Antibody swaps against glycine cleavage system H protein

The target is the glycine cleavage system H protein of Leptospira biflexa serovar Patoc: MADTQAKDGYYYTEKHEWVKVEGDVALIGITDFAQNALGDIVFIDLPKPGKQIKAKDSLGTIESVKAAEDLYSPISGEVVETNATLGSNPQAVNAEPFDTWMVKLKNIQTSELGGLLTAAQYKEYVSKLD

The starting binder is an antibody Fv: VH: QVQLQESGPGLVKPSETLSLTCTVSGFSPSSLRVHWVRQAPGKGLEWLGVILKSGSTEYNTPFTSRLTISVDTSKNQFSLKLSSVTAADTAVYYCARDEGGTLDHWGQGTLVTVSS VL: EIVLTQSPDFQSVTPKEKVTITCRASQSISKVLHWYQQKPDQSPKLLIKHASTLASGIPSRFSGSGSGTDFTLTINSLEAEDAATYYCQQRKQQPFTFGQGTKLEIK

The two are predicted to dock like this:
Amino acid sequence: MADTQAKDGYYYTEKHEWVKVEGDVALIGITDFAQNALGDIVFIDLPKPGKQIKAKDSLGTIESVKAAEDLYSPISGEVVETNATLGSNPQAVNAEPFDTWMVKLKNIQTSELGGLLTAAQYKEYVSKLD
Amino acid sequence: QVQLQESGPGLVKPSETLSLTCTVSGFSPSSLRVHWVRQAPGKGLEWLGVILKSGSTEYNTPFTSRLTISVDTSKNQFSLKLSSVTAADTAVYYCARDEGGTLDHWGQGTLVTVSS
Amino acid sequence: EIVLTQSPDFQSVTPKEKVTITCRASQSISKVLHWYQQKPDQSPKLLIKHASTLASGIPSRFSGSGSGTDFTLTINSLEAEDAATYYCQQRKQQPFTFGQGTKLEIK
Repeated sequence: MADTQAKDGYYYTEKHEWVKVEGDVALIGITDFAQNALGDIVFIDLPKPGKQIKAKDSLGTIESVKAAEDLYSPISGEVVETNATLGSNPQAVNAEPFDTWMVKLKNIQTSELGGLLTAAQYKEYVSKLD
Repeated sequence: QVQLQESGPGLVKPSETLSLTCTVSGFSPSSLRVHWVRQAPGKGLEWLGVILKSGSTEYNTPFTSRLTISVDTSKNQFSLKLSSVTAADTAVYYCARDEGGTLDHWGQGTLVTVSS
Repeated sequence: EIVLTQSPDFQSVTPKEKVTITCRASQSISKVLHWYQQKPDQSPKLLIKHASTLASGIPSRFSGSGSGTDFTLTINSLEAEDAATYYCQQRKQQPFTFGQGTKLEIK
């Protein structure tokens, strides 16, 4: 498994979502493993700003030419912003999965990060898939 | 403005290969995802498959052994080949652009009749 | 494979009436359902995206609703030009299936 499957300093779920904490907000996206499995992404449905999210709640839907899959939130918070470029350019997730955040949450509970995988733990988890 | 137009022979004999083209104008074929859909006379719509911008294809399961979808970017054309045809393959055949997970532009369709 | 069952198969309708067409999926498809209109001797035309979003250029008398397994297309104050066959399509998973169609004719 290549080191491109995880980025140090991010936290991960077993469903291939990542979290990056920047100050008092969290950015959420999907991993390179997830975008590879989905294929060509054609549409992304994300929640509106102001929505309250609990960890493991549905955050939205990602559609590819193969199928539509649900996106789940790794942590709790309030949606402050969604990545507006994904409306016209959803394939940015295919090209730069770790640099293409989808949802930004505020009012996060950092204690919830302890339940997530580190980059090393996520790489180990992915290495057992196949 | 994306424009799609299907063409090919209107009559094909049983057991032979149905061969159609979809000519594209307004966009490079390499920037498009194109689906093929057919409609038997008086019947509903049936999804056949899709070719992605990468050239990769996905086919409806009953057609996987008989169907080939391809692209020739130098001719601005997508192609459909369906081998071993029977009367059940008589239909109007459409090509359509996939944008945002929907088929937002369709060709005019071309009728193919499979008959002795 | 996900089966989409439309109701009714056929309806004779009067101009100015409100018309409702349903599409039922054999399993949940979230909102990944699209509606197409096909007038006689024409290719299909995209009408509604993701259950409820009007496609570009579609009159506001058309609307869609639903999520999961039950979806509705509504034509508010039907016009004669709306005589057509209407198809739902799911894009949740391959094969991307269509409903059997609902044909509307004007009385």

The site combines hydrophobic target residues (V42, F43, V65, A68) with charged ones (D40, E63, K66) on strands and loops. Numbering runs sequentially along each chain, not by an antibody scheme. All structures and changes in binding here are computed rather than measured. Each mutant is compared with the working design, the best so far.

1. Is heavy-chain E58R + light-chain Q94D favourable for binding? Prediction: no, strongly unfavourable. Light-chain Q94 rests against target K66, which heavy-chain E58 also grazes, whereas the mutant cannot be placed reliably on the target. Arginine may repel that lysine, but the two swaps cannot be judged separately. The starting binder remains the working design.

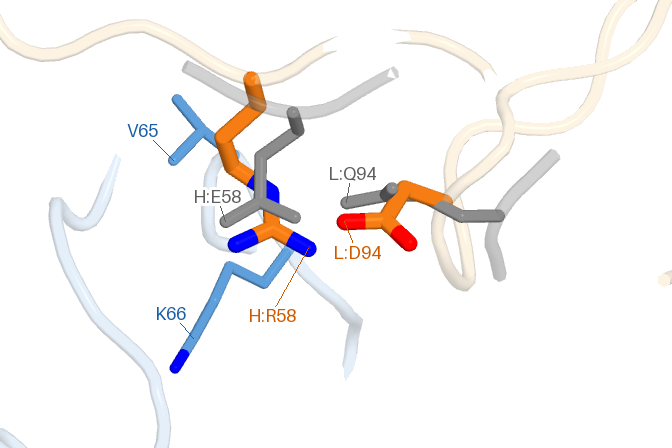
Light-chain Q94D and heavy-chain E58R, with old side chains in gray, new ones in orange and target V65 and K66 in blue. Here and below, any dashes link polar atoms that lie close in one sampled model; some don't hold up in repeat predictions, and the text doesn't count them.

2. Would heavy-chain S56N + heavy-chain G100S + light-chain V32F loosen the binder's grip? Prediction: no, its grip tightens. Heavy-chain N56 gains a hydrogen bond to target D40, and S100 settles against target F43. The larger light-chain F32 extends valine's contacts with target E63 and A68 to T61, E69 and D70. Together these gains may outweigh the lost salt bridge between heavy-chain R33 and target D40. All three swaps are kept.

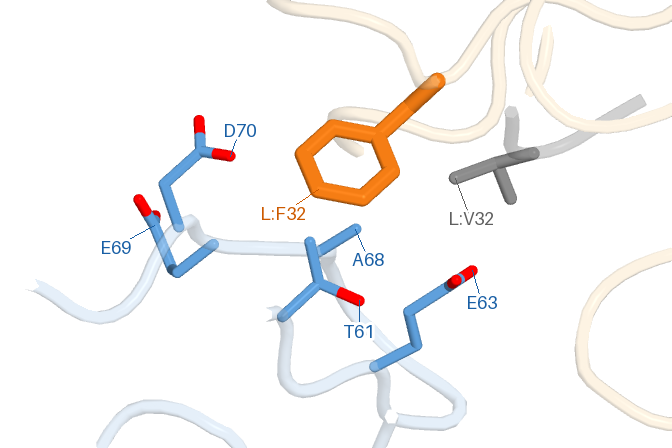
Light-chain V32F with target T61, E63, A68, E69 and D70.

3. What happens to binding with heavy-chain S100I + light-chain S30N? Prediction: it decreases sharply. The heavy-chain serine touches target F43, and the light-chain serine hydrogen-bonds to target D70. With both replaced, no dependable bound arrangement emerges. The larger side chains may not fit, and both are dropped.

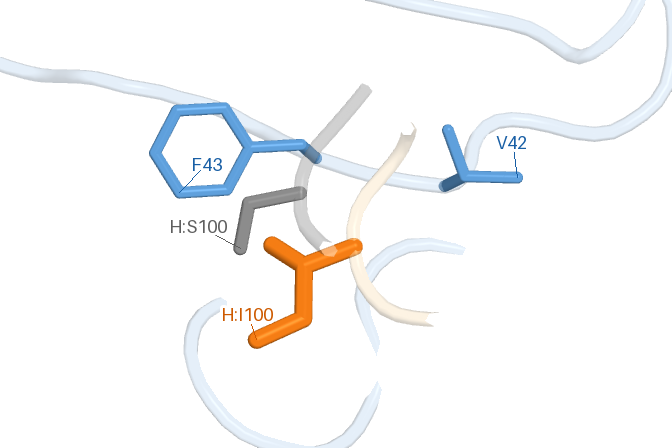
Heavy-chain S100I with target V42 and F43.

4. Is heavy-chain S54D + heavy-chain G55D + light-chain Q94E worth making for tighter binding? Prediction: no, it binds worse. Heavy-chain positions 54 and 55 make no lasting contact before or after. Light-chain E94 still holds target K66 but loses glutamine's hydrogen bond to the target V65 backbone. Heavy-chain L52 and N56 also let go of target D40, perhaps because the new acids in their loop repel it. The working design stands.

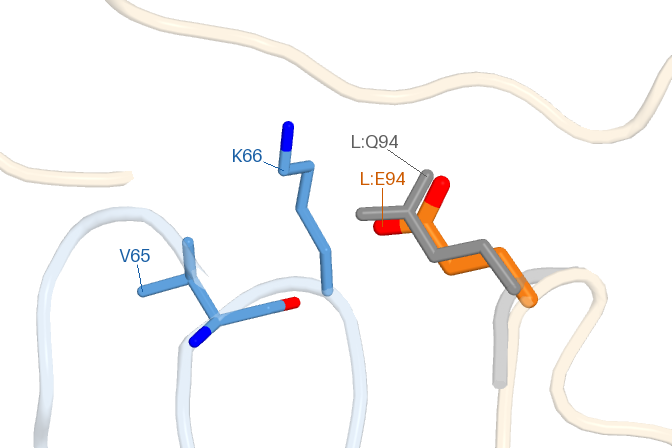
Light-chain Q94E with target V65 and K66.

5. Would one expect light-chain R91N + F96Y to bind less well? Prediction: yes, far less well. N91 gains a hydrogen bond to target E63, but Y96 only brushes target S64 and V65, whereas phenylalanine lies against V65 and K66. Heavy-chain contacts with target D40 and K66 also disappear. The added hydroxyl may suit this nonpolar contact poorly, though losing the arginine could matter too. Neither swap is kept.

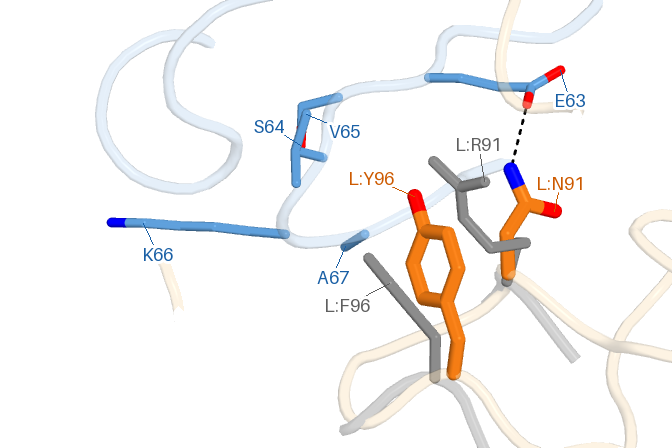
Light-chain F96Y and R91N with target E63, S64, V65, K66 and A67.

6. With heavy-chain S100G, does the binder hold on any differently? Prediction: yes, its hold weakens. Serine sits against target F43, while glycine, lacking a side chain, only skims F43 and E63. Heavy-chain N56 also loses its hydrogen bond to target D40, so the cost may be partly indirect. Serine stays.

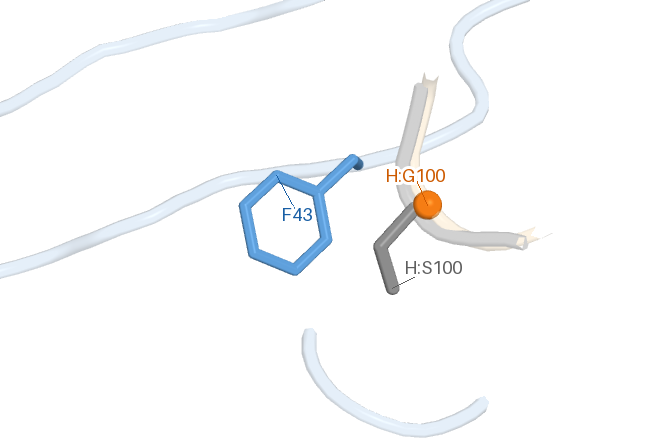
Heavy-chain S100G with target F43.

7. Is heavy-chain S100G + light-chain L54S + light-chain Q94P a favourable change? Prediction: no, highly unfavourable. Beforehand, heavy-chain S100 meets target F43, light-chain L54 has no stable contact, and light-chain Q94 hydrogen-bonds to the backbone of target V65 and K66. The mutant's placement is uncertain. Proline lacks a backbone NH and could disturb that pairing, but it is not tested alone. All three are discarded.

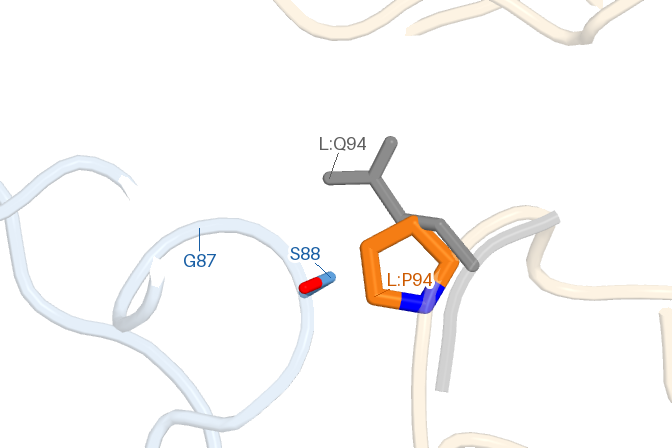
Light-chain Q94P with target G87 and S88, the old binder laid onto the new pose.

8. Would light-chain H50K + K92L lose grip on the target? Prediction: yes, its grip loosens greatly. H50 hydrogen-bonds to target E63, while K92 bonds to the target A68 backbone and forms a salt bridge with E69. The mutant yields no trustworthy complex. Leucine cannot form that bridge, and lysine may not reproduce histidine's geometry. The working design is unchanged.

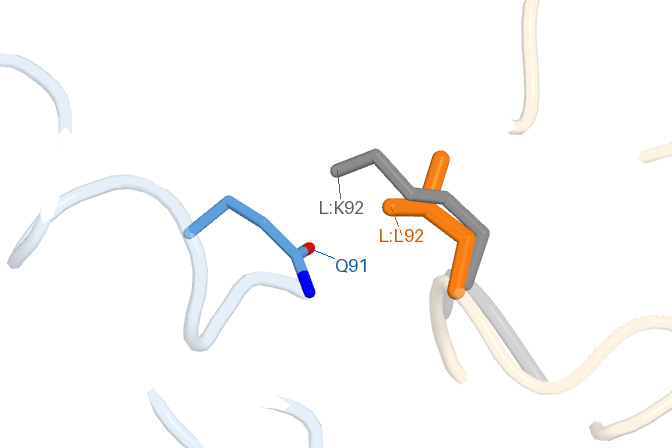
Light-chain K92L with target Q91, the old binder laid onto the new pose.

9. What does heavy-chain N56H do to binding? Prediction: binding increases slightly. Asparagine's hydrogen bond to target D40 gives way to a glancing contact between histidine and target V65. The contacts do not explain the gain. H56 joins the working design.

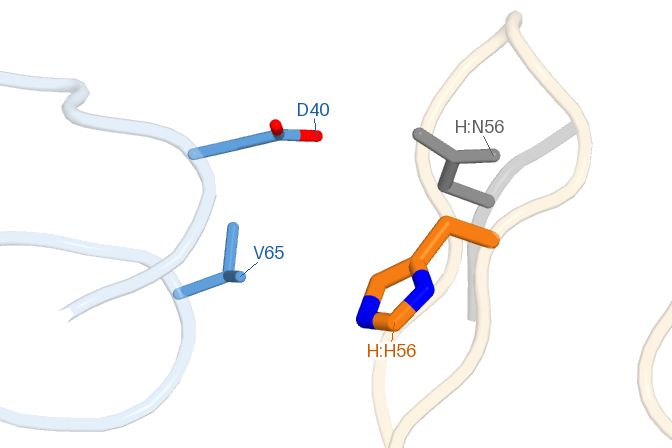
Heavy-chain N56H with target D40 and V65.

10. Is light-chain F96D worth synthesizing for tighter binding? Prediction: no, it binds worse. Phenylalanine presses against target V65 and K66, while aspartate makes no consistent contact, despite its charge complementing the lysine. This single swap suggests that the spot needs nonpolar bulk. F96 stays.

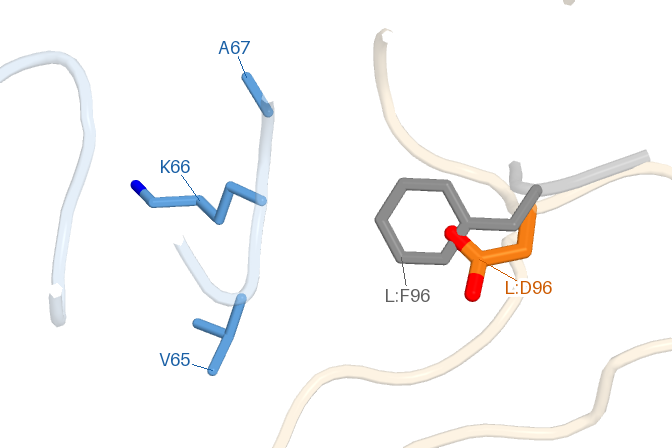
Light-chain F96D with target V65, K66 and A67.

11. Would one anticipate weaker binding from heavy-chain S100G in the present working design? Prediction: no, binding is comparable. Contact with target F43 again fades, while light-chain H50 gains packing against target E63. Unlike in mutant 6, there is no heavy-chain N56 hydrogen bond to lose, which may explain the difference. With nothing gained, serine stays.

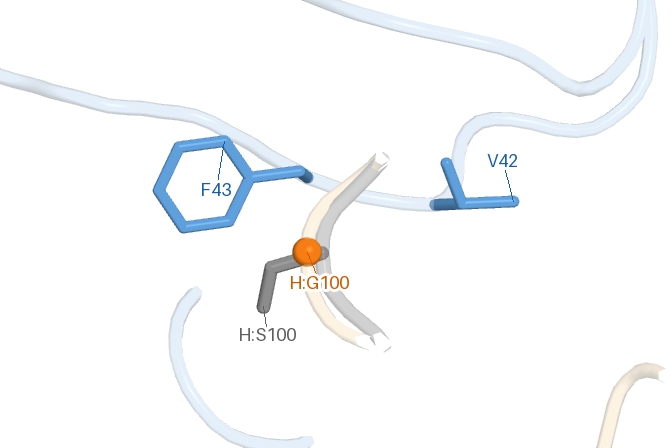
Heavy-chain S100G with target V42 and F43.

12. Does heavy-chain S100G + light-chain F32V + light-chain Q94A alter the binder's hold? Prediction: yes, it weakens. Light-chain V32 gives up target T61, E69 and D70, and the polar links from light-chain S30 to D70 and K92 to E69 vanish. Light-chain A94 keeps the backbone bond to target K66, while heavy-chain G100 only grazes target V42 and F43. Heavy-chain R33 regains its salt bridge with target D40, apparently too little compensation. None of the swaps is kept.

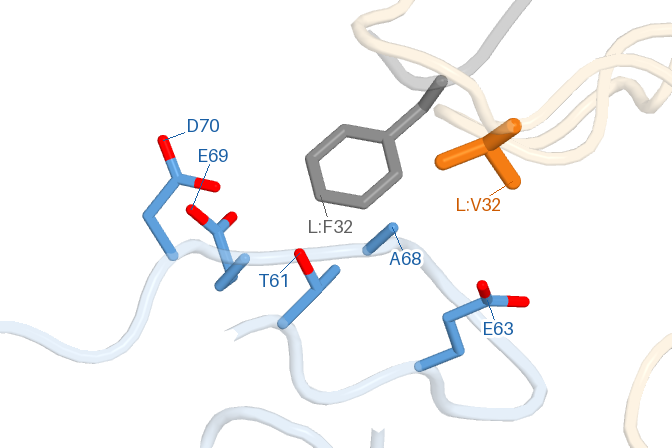
Light-chain F32V with target T61, E63, A68, E69 and D70.

13. Does heavy-chain S100G + light-chain Q93E favour binding? Prediction: no, it is slightly unfavourable. Glycine again loosens contact with target F43, and light-chain position 93 only skims target K66 and A67 either way. Since S100G alone is neutral in this background, glutamate may carry the small cost, though its contacts do not show why. Both are dropped.

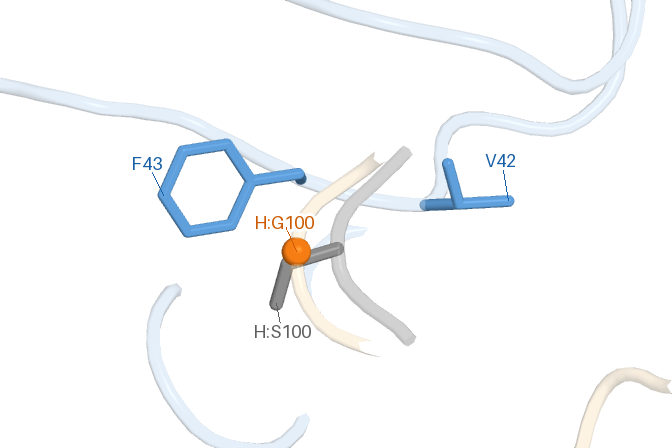
Heavy-chain S100G with target V42 and F43.

14. Would heavy-chain R33V + light-chain F32V loosen the grip? Prediction: no, it tightens. Heavy-chain R33 leans on target V42, whereas V33 lightly touches V42, V65 and Q91. Heavy-chain V50 now meets target V65, and light-chain Q94 hydrogen-bonds to that residue's backbone. Light-chain V32 retains only target A68, and the polar links to E69 and D70 go again. Removing the long arginine may let the binder settle around V65, although that swap is not isolated. Both are carried forward.

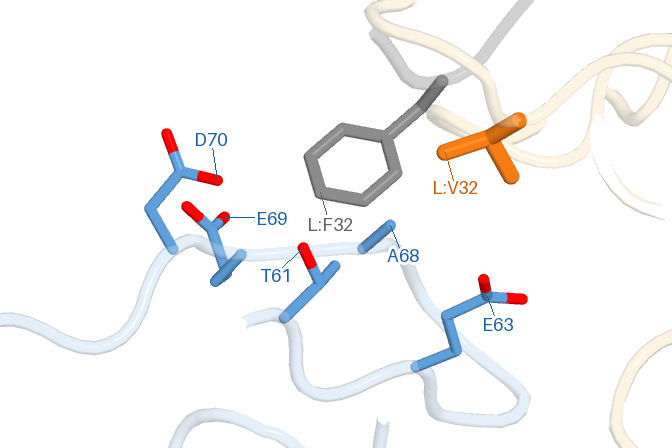
Light-chain F32V with target T61, E63, A68, E69 and D70.

15. How does binding respond to heavy-chain D98M? Prediction: it probably decreases. Aspartate scarcely reaches target V42, while methionine lies against V42 and V65. Despite other gains, heavy-chain V50, E58 and S100 lose target V65, K66 and F43, respectively. The longer side chain may suit the hydrophobic patch yet displace its neighbours. D98 stays.

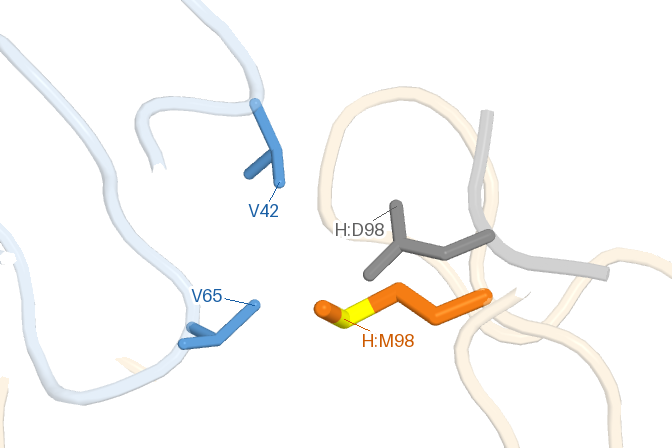
Heavy-chain D98M with target V42 and V65.

16. Is heavy-chain E58Q + heavy-chain D98I + light-chain Q94F worth making for tighter binding? Prediction: no, it binds far worse. Heavy-chain E58 and light-chain Q94 both contact target K66, and heavy-chain D98 grazes target V42. The mutant has no reliable binding mode. Losing the charge beside K66 or glutamine's bond to the target V65 backbone could contribute. None is kept.

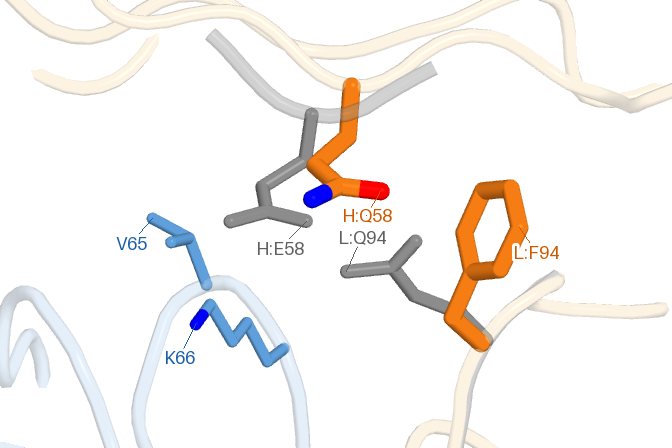
Light-chain Q94F and heavy-chain E58Q with target V65 and K66.

The best design overall is mutant 14: VH: QVQLQESGPGLVKPSETLSLTCTVSGFSPSSLVVHWVRQAPGKGLEWLGVILKSGHTEYNTPFTSRLTISVDTSKNQFSLKLSSVTAADTAVYYCARDESGTLDHWGQGTLVTVSS VL: EIVLTQSPDFQSVTPKEKVTITCRASQSISKVLHWYQQKPDQSPKLLIKHASTLASGIPSRFSGSGSGTDFTLTINSLEAEDAATYYCQQRKQQPFTFGQGTKLEIK

It is predicted to bind far better than the start, with a confidently modelled interface. Its net changes are heavy-chain R33V + S56H + G100S, with the light chain back at its starting sequence.

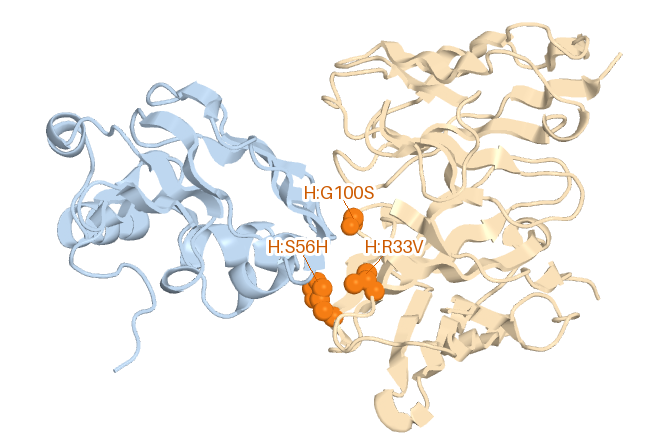
The final complex, with the target pale blue, the binder pale orange and side chains that differ from the start as orange spheres.

The predictions favour a binder that surrounds target V65 with nonpolar side chains: heavy-chain V50 and L52, and light-chain F96. Around these, they favour acidic heavy-chain E58 beside target K66, light-chain H50 hydrogen-bonding to target E63, and light-chain Q94 and K92 bonding to the backbone of the target's V65 to A68 loop. Heavy-chain position 100 appears to suit a small residue beside target F43, and histidine slightly beats asparagine at heavy-chain 56. Valine serves at light-chain 32 when heavy-chain 33 is also valine.

The predictions argue against aspartate at light-chain 96 and probably methionine at heavy-chain 98. Replacing light-chain Q94, H50 or K92, replacing heavy-chain E58, or adding acids at heavy-chain 54 and 55 also looks risky, though that evidence comes only from combined swaps. Preserving the fit around target V65 and K66 appears to matter more than adding contacts.